Engineer: The target is a DUF736 domain-containing protein, or one domain of it: MSTIGTFIRAGDIYTGTLLTLTLNVTVNIVPTDRNSDQGPDYRIYWGSVDCGAAWKRTNEAGRECLSVKIDDPAFPHPIYASLYPDDEPGLFNLVWKRPKG

The starting binder is a nanobody: QVQLQESGGGLVQPGGSLRLSCAASGFTEPLLFMGWVRQAPGEGREWVSAIIDSDDRAYYADSVKGRFTIARDNVKNTLYLLMDSLKSDDTAVYYCARITVDYARGGKIYKYWGQGTQVTVSS

Predicted complex (target, then binder):
Amino acid sequence: MSTIGTFIRAGDIYTGTLLTLTLNVTVNIVPTDRNSDQGPDYRIYWGSVDCGAAWKRTNEAGRECLSVKIDDPAFPHPIYASLYPDDEPGLFNLVWKRPKG
Amino acid sequence: QVQLQESGGGLVQPGGSLRLSCAASGFTEPLLFMGWVRQAPGEGREWVSAIIDSDDRAYYADSVKGRFTIARDNVKNTLYLLMDSLKSDDTAVYYCARITVDYARGGKIYKYWGQGTQVTVSS
Repeated sequence: MSTIGTFIRAGDIYTGTLLTLTLNVTVNIVPTDRNSDQGPDYRIYWGSVDCGAAWKRTNEAGRECLSVKIDDPAFPHPIYASLYPDDEPGLFNLVWKRPKG
Repeated sequence: QVQLQESGGGLVQPGGSLRLSCAASGFTEPLLFMGWVRQAPGEGREWVSAIIDSDDRAYYADSVKGRFTIARDNVKNTLYLLMDSLKSDDTAVYYCARITVDYARGGKIYKYWGQGTQVTVSS
């Protein structure tokens, strides 16, 4: 398990930085209008580039978190991660775990 | 050695304006975010506005959008919050905040806060 990003929440948007051995990029997690569609609760952008989606979930403690998918042609597979609240209110950690085969 | 120093708070009537300033010094690690966090009596802290260093875009809480403006002066290493159309609900201590990263320590994140400046909106 690794923390691969740090985000703040300002209004309905999560904004933050992906930080791994090969990534240091800023992304925005922006709410969608879901009233007419089945789809994610959020889209994820690098600048103007749509690079992923997120879905609201409730963790075992009853707190809201996000399931996050980020993809890029340079990735061998999409990144699937979870955005959890930090102990500091308004901060969030993006946590990644290597999938089992 | 690192310091964040807020100023510009005070007492103002509803509908009034204030400008908060935050001077930063002593920081040597790369910046991820800088912004303003407020805390009203008996409540938790709330991020009201932030700038992401890499794209210089401003983000605002819904409660202040359209009324507050964040700006930075990289020459003076100073962050500003221009507050217009103030409401009683804006009464809080306002903290300047920085989130930095230390690549030499494996990308460890550091969170820095100023001492706070009181903003009181009272009729």

How does it sit?

Analyst: It lies across the target's strands and neighboring loops. With each chain numbered sequentially, binder F33 covers target T6, I8, T15 and G16, while binder W47 meets target I8 and G90. In CDR2, I52 rests on target T15 and T26, and S54 and Y59 hydrogen-bond to target T26 and N28, respectively. In CDR3, K111 forms a salt bridge with target D86. All structures and binding outcomes here are computed, not measured.

Engineer: What does the mutant I52->F + G107->L do?

Analyst: Predicted binding is greatly improved, and this becomes the working design. Binder F52 keeps target T15 and T26 and adds I8 and G16, plausibly because a flat ring fits over glycine. In CDR3, G107 only grazes target L19, whereas leucine packs against target T20. The pose also shifts, bringing binder L32 onto target L19, F33 onto target L91 and S54 onto target V25. The substitutions share the credit.

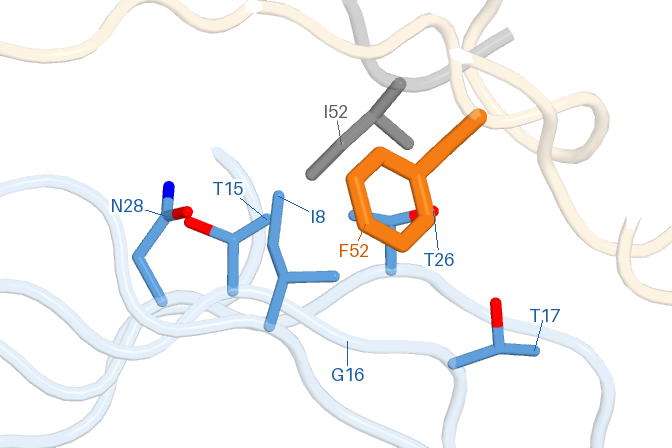
I52->F with target I8, T15, G16, T17, T26 and N28; the old side chain is gray, the new one orange and the target residues blue. These views use one predicted model apiece and draw its polar contacts as dashes; the text follows the consensus of the predictions, so the two can differ.

Engineer: And L107->W?

Analyst: It is predicted to bind worse, so leucine stays. Tryptophan extends the contact from target T20 to L19 and L21. Covering more hydrophobic surface does not explain a loss, though the rigid ring may fit less comfortably.

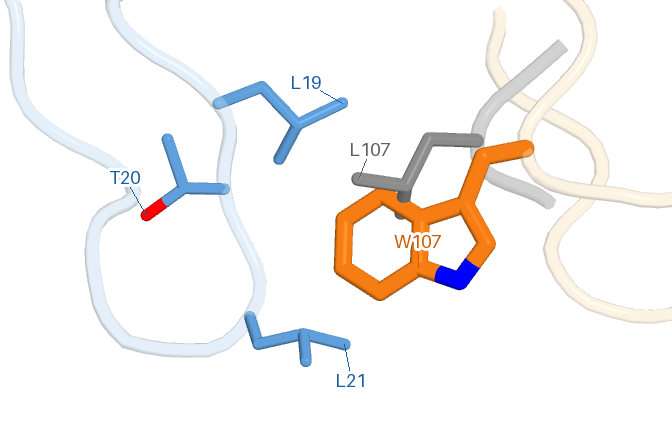
L107->W beside target L19, T20 and L21.

Engineer: What about D56->G in CDR2?

Analyst: That is computed to be favorable and joins the working design. Neither residue holds a contact with the target, but binder Y59 now reaches target T26. Glycine may let the loop settle differently, or removing a charge may help.

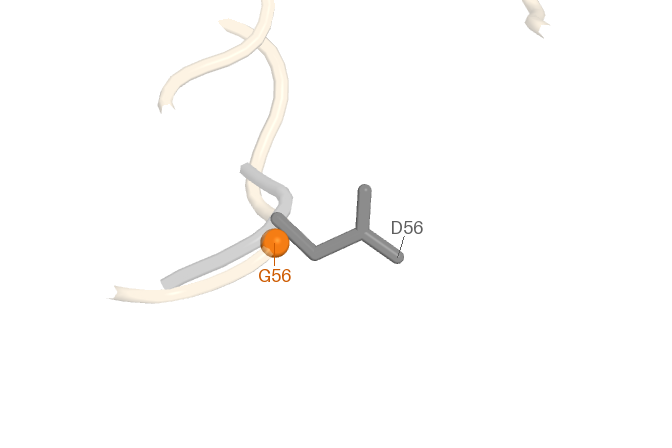
D56->G, with no target residue near enough to draw.

Engineer: How does S54->L + D55->Q fare?

Analyst: Predicted binding is much weaker. Binder S54 nestles against target N24 and V25 and hydrogen-bonds to T26, including its backbone, while binder D55 leans on that same threonine. Neither replacement keeps a steady contact, and binder W47 loses its hydrogen bond to the target G90 backbone. Leucine has no hydroxyl to offer the strand, a likely part of the cost.

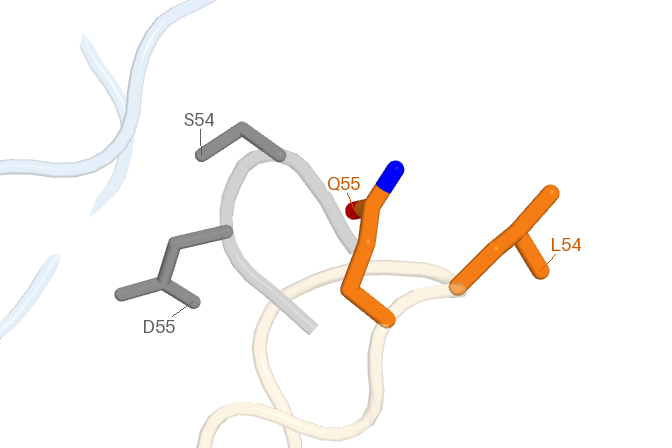
S54->L + D55->Q, with the old binder overlaid on the new pose and no target residue near enough to draw.

Engineer: And Y59->R + I99->T?

Analyst: The pair is predicted to be very harmful. Binder Y59 spans target T15, T26 and N28, but arginine retains only T15. In CDR3, I99 brushes target T6 and L91, and threonine brushes just T6. Both positions give up some contact, so either could be responsible.

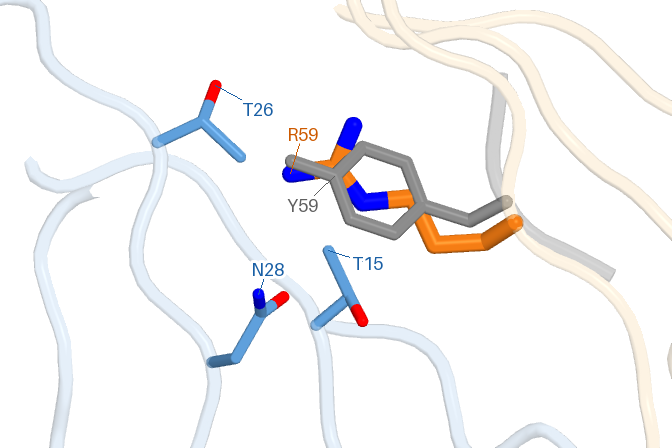
Y59->R with target T15, T26 and N28.

Engineer: What does I99->F do alone?

Analyst: Predicted binding is sharply reduced. Phenylalanine presses against target T6 and L91, which isoleucine hardly reaches, but binder F33 loses its own contact with L91. The new ring may be competing for space with a neighbor that already serves this patch.

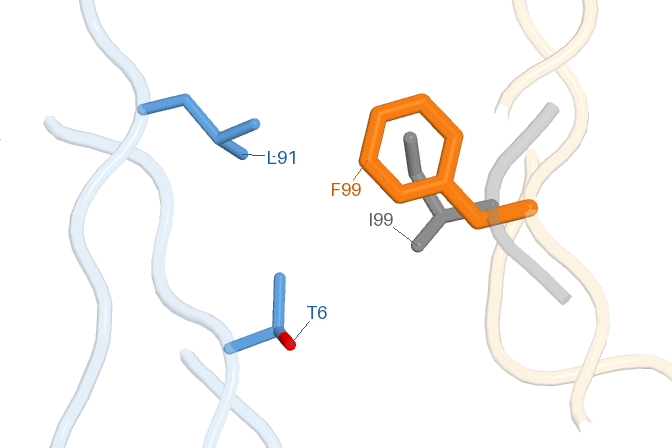
I99->F beside target T6 and L91.

Engineer: How about S54->R + I99->M?

Analyst: This mutant is predicted to bind far worse. Arginine contacts target N24 and bonds to its backbone, but gives up serine's hold on target V25 and T26. Methionine turns a light touch on target L91 into packing. The lost T26 bonds are a plausible cause, though the change at binder position 99 may also cost something.

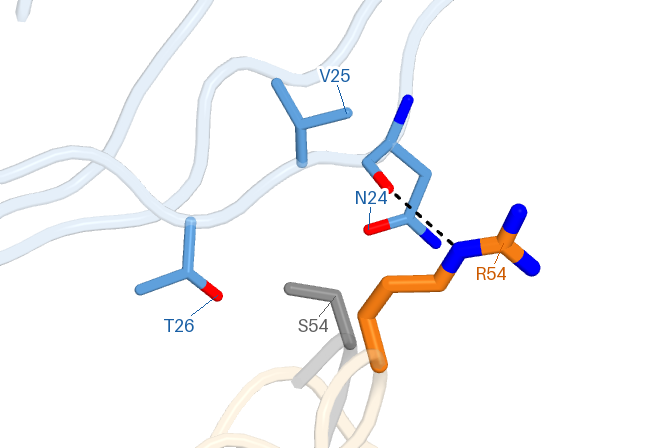
S54->R with target N24, V25 and T26.

Engineer: And A50->M + S54->M, both in CDR2?

Analyst: That is computed to be strongly unfavorable. Binder M50 packs against target I8, which alanine scarcely meets. Binder M54 keeps only target N24, without serine's bonds to T26, and the bond from binder W47 to target G90 disappears. Added hydrophobic contact apparently cannot replace those polar interactions.

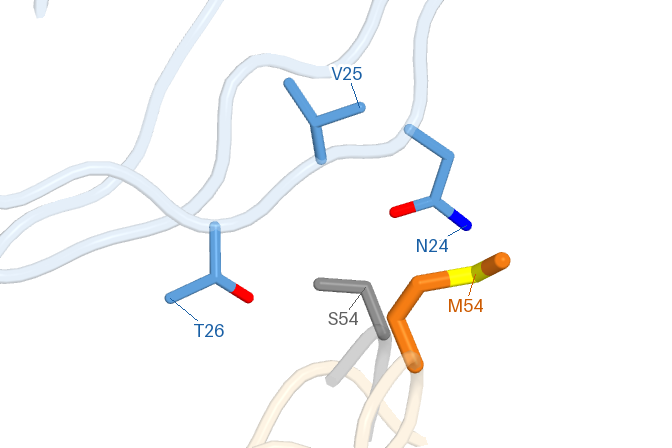
S54->M with target N24, V25 and T26.

Engineer: What happens with A50->Y?

Analyst: Predicted binding is weaker. Tyrosine also reaches target I8, but binder W47 loses its bond to target G90, and binder Y59 leaves target T26. Both larger residues at position 50 coincide with that W47 loss, suggesting that alanine leaves room for its neighbors to seat.

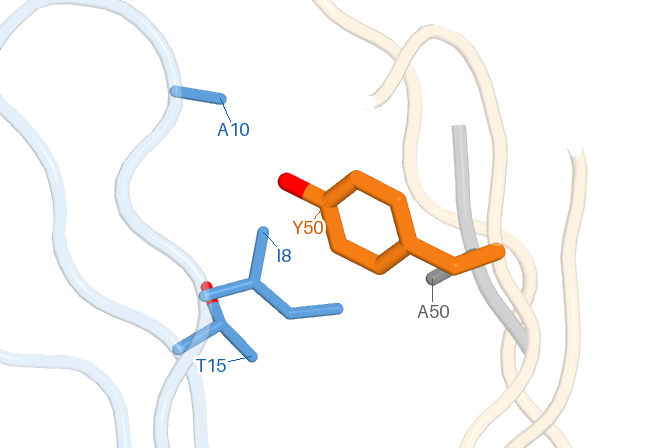
A50->Y near target I8, A10 and T15.

Engineer: And R57->G + Y103->N?

Analyst: Together they are predicted to be harmful. R57 in CDR2 skims target G47, Y103 in CDR3 skims target L19 and N24, and neither replacement holds a contact. Binder Y59 moves from target T26 to I8 and A10, binder D55 also leaves T26, and binder W47 loses its backbone bond. These peripheral residues may help position the others.

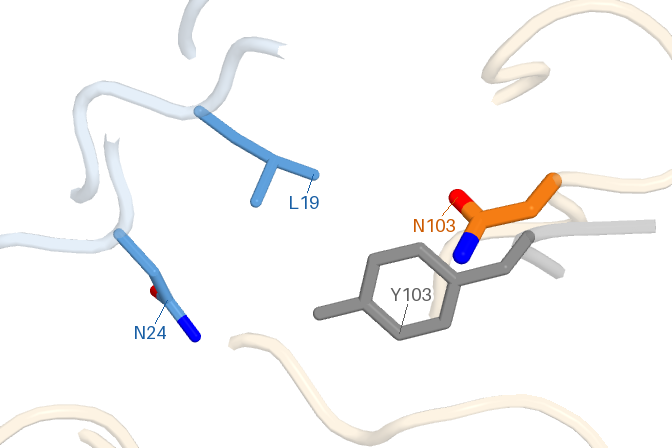
Y103->N near target L19 and N24.

Engineer: What about R57->S + L107->N?

Analyst: Predicted binding is greatly reduced. Binder S57 grazes target T26 instead of G47. Asparagine trades leucine's packing on target L19 and T20 for contact with target T3, including a backbone hydrogen bond. Binder L32 also loses target L19. Uncovering that hydrophobic side chain may outweigh the new bond, although neither substitution is isolated.

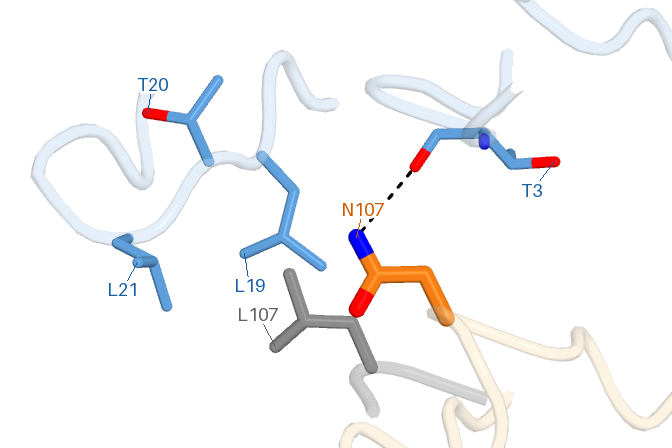
L107->N with target T3, L19, T20 and L21.

Engineer: How does F52->I + R105->S compare?

Analyst: It is predicted to bind much worse. Restoring isoleucine keeps target T15 and T26 but gives up I8 and G16. Position 105 in CDR3 has no stable contact either way, and binder D62 ends up near the like-charged target D12. The contacts point toward the missing ring, without excluding an indirect role for binder R105.

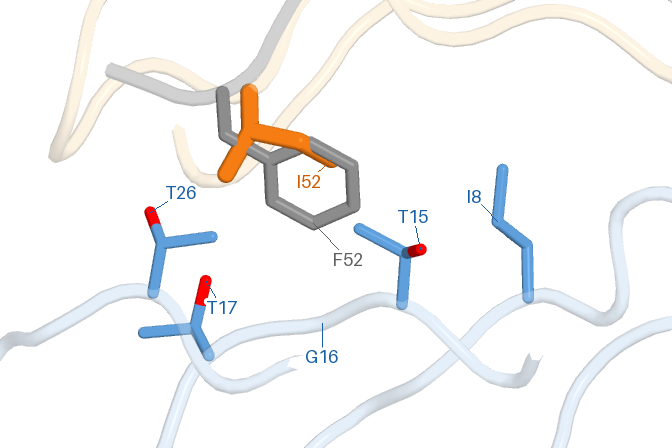
F52->I with target I8, T15, G16, T17 and T26.

Engineer: And F33->M + K111->T?

Analyst: The combination is computed to be highly unfavorable, and the nanobody adopts a different pose. F33 in CDR1 covers target T6, I8 and L91, whereas methionine lands on target A10 and T15. Threonine loses lysine's salt bridge to target D86 and packing against L91, merely brushing target I8. Both the ring and the charge may help set the orientation.

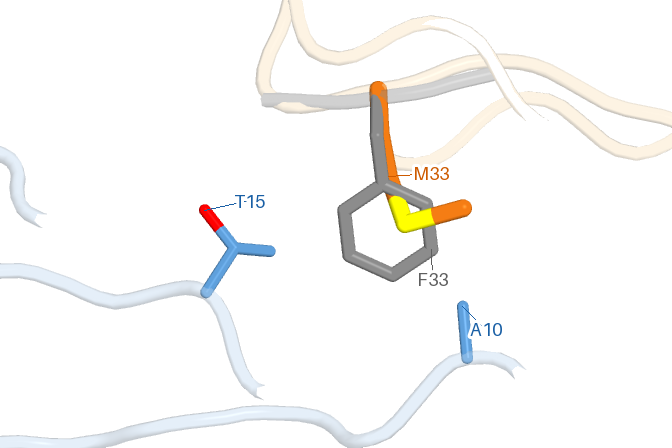
F33->M with target A10 and T15, the old binder overlaid on the new pose.

Engineer: What does E29->F + D53->E do?

Analyst: Predicted binding is stronger, and both enter the working design. Position 29 in CDR1 and position 53 in CDR2 make no lasting target contact before or after, so the contacts do not explain the gain.

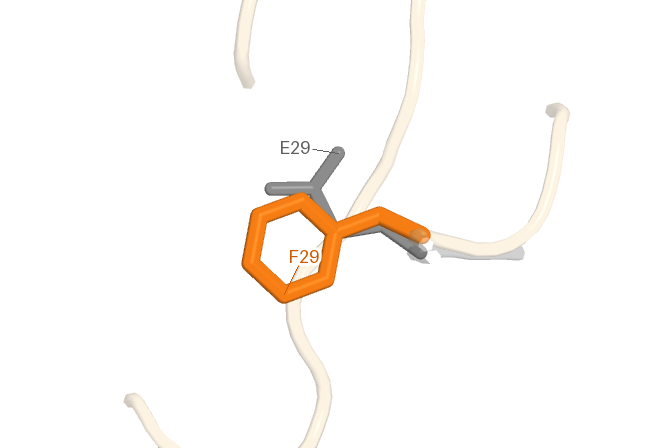
E29->F, with no target residue near enough to draw.

Engineer: How about F52->K + S54->W?

Analyst: Predicted binding is far weaker. No reliable pose emerges, so the new contacts are unknown. The substitutions put a charge in place of the ring covering target I8 and G16, and a bulky ring in place of the serine bonding to target T26. Either could disrupt the fit.

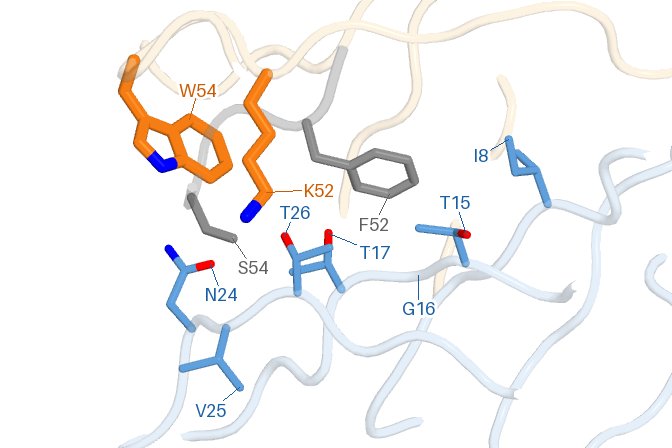
F52->K + S54->W overlaid on the earlier pose, with target I8, T15, G16, T17, N24, V25 and T26.

Engineer: And F33->I + S54->R?

Analyst: This is predicted to be very harmful. Isoleucine only skims target T6 and I8 and misses L91, all of which phenylalanine covers. Arginine again bonds to the target N24 backbone at the expense of T26, and binder L32 loses target L19. Thinner packing and lost hydrogen bonds probably both contribute.

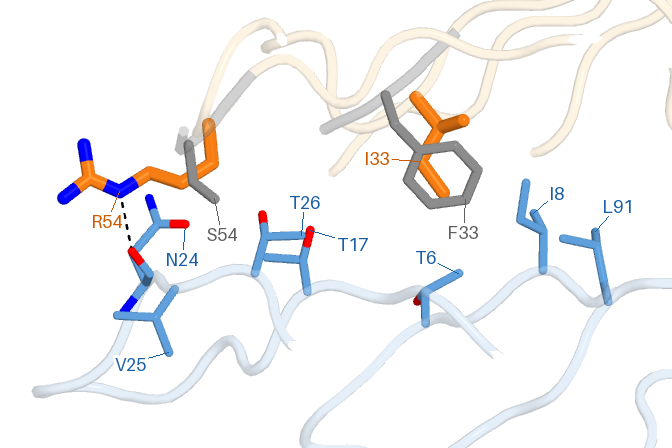
F33->I + S54->R with target T6, I8, T17, N24, V25, T26 and L91.

Engineer: What about Y59->Q?

Analyst: Predicted binding is essentially unchanged, and the working design keeps tyrosine. Glutamine retains target T15 and exchanges packing on T26 for a hydrogen bond to target N28, while binder D62 approaches the like-charged target D12. The gains and losses may roughly cancel.

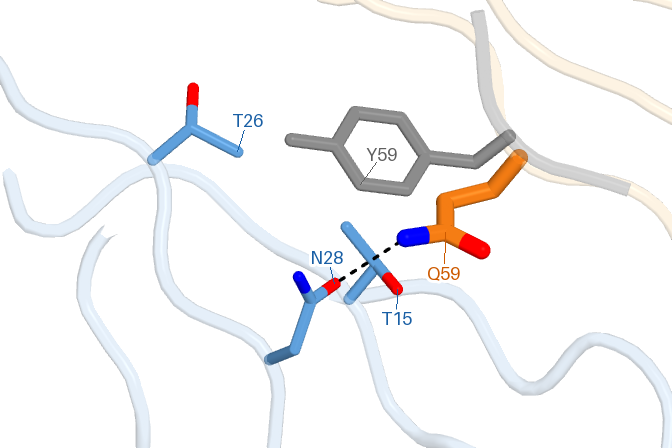
Y59->Q with target T15, T26 and N28.

Engineer: Which design comes out best overall?

Analyst: The one carrying E29->F + I52->F + D53->E + D56->G + G107->L. It is predicted to bind far better than the start, with a confidently modelled interface. Its sequence is: QVQLQESGGGLVQPGGSLRLSCAASGFTFPLLFMGWVRQAPGEGREWVSAIFESDGRAYYADSVKGRFTIARDNVKNTLYLLMDSLKSDDTAVYYCARITVDYARGLKIYKYWGQGTQVTVSS

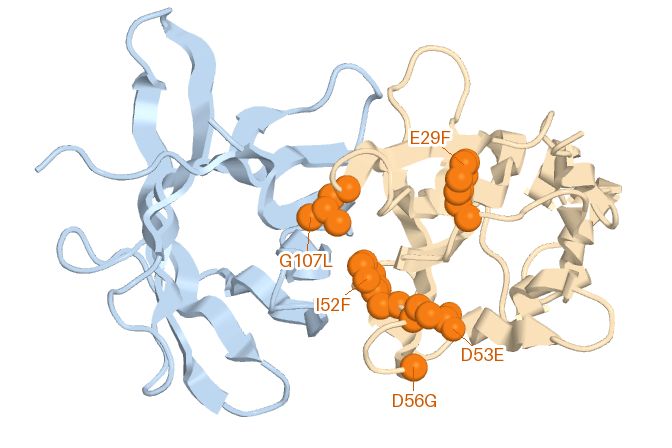
The whole final complex, with the target pale blue, the binder pale orange and side chains that differ from the start as orange spheres.

Engineer: So what does this target want from a binder?

Analyst: The predictions favor aromatic rings on the target's strands, with binder F33 over target T6, I8 and L91, and binder F52 over target I8, T15, G16 and T26. Beside them they favor a small hydrogen-bonding residue, binder S54, at target T26. Every mutant replacing one of these is predicted to bind far worse, although each carries a second substitution.

Around that center, the favored design has binder L32, V101 and L107 covering target L19, binder K111 pairing with target D86, and framework W47 and W113 bonding to target G90 and E88. Binder position 59 accepts tyrosine or glutamine, and glycine is preferred to aspartate at 56.

The predictions argue against bulk at binder positions 50 and 54, phenylalanine at 99 and tryptophan at 107. A larger side chain can touch more of this target and still lower predicted binding, so any new contact needs weighing against what its neighbors lose.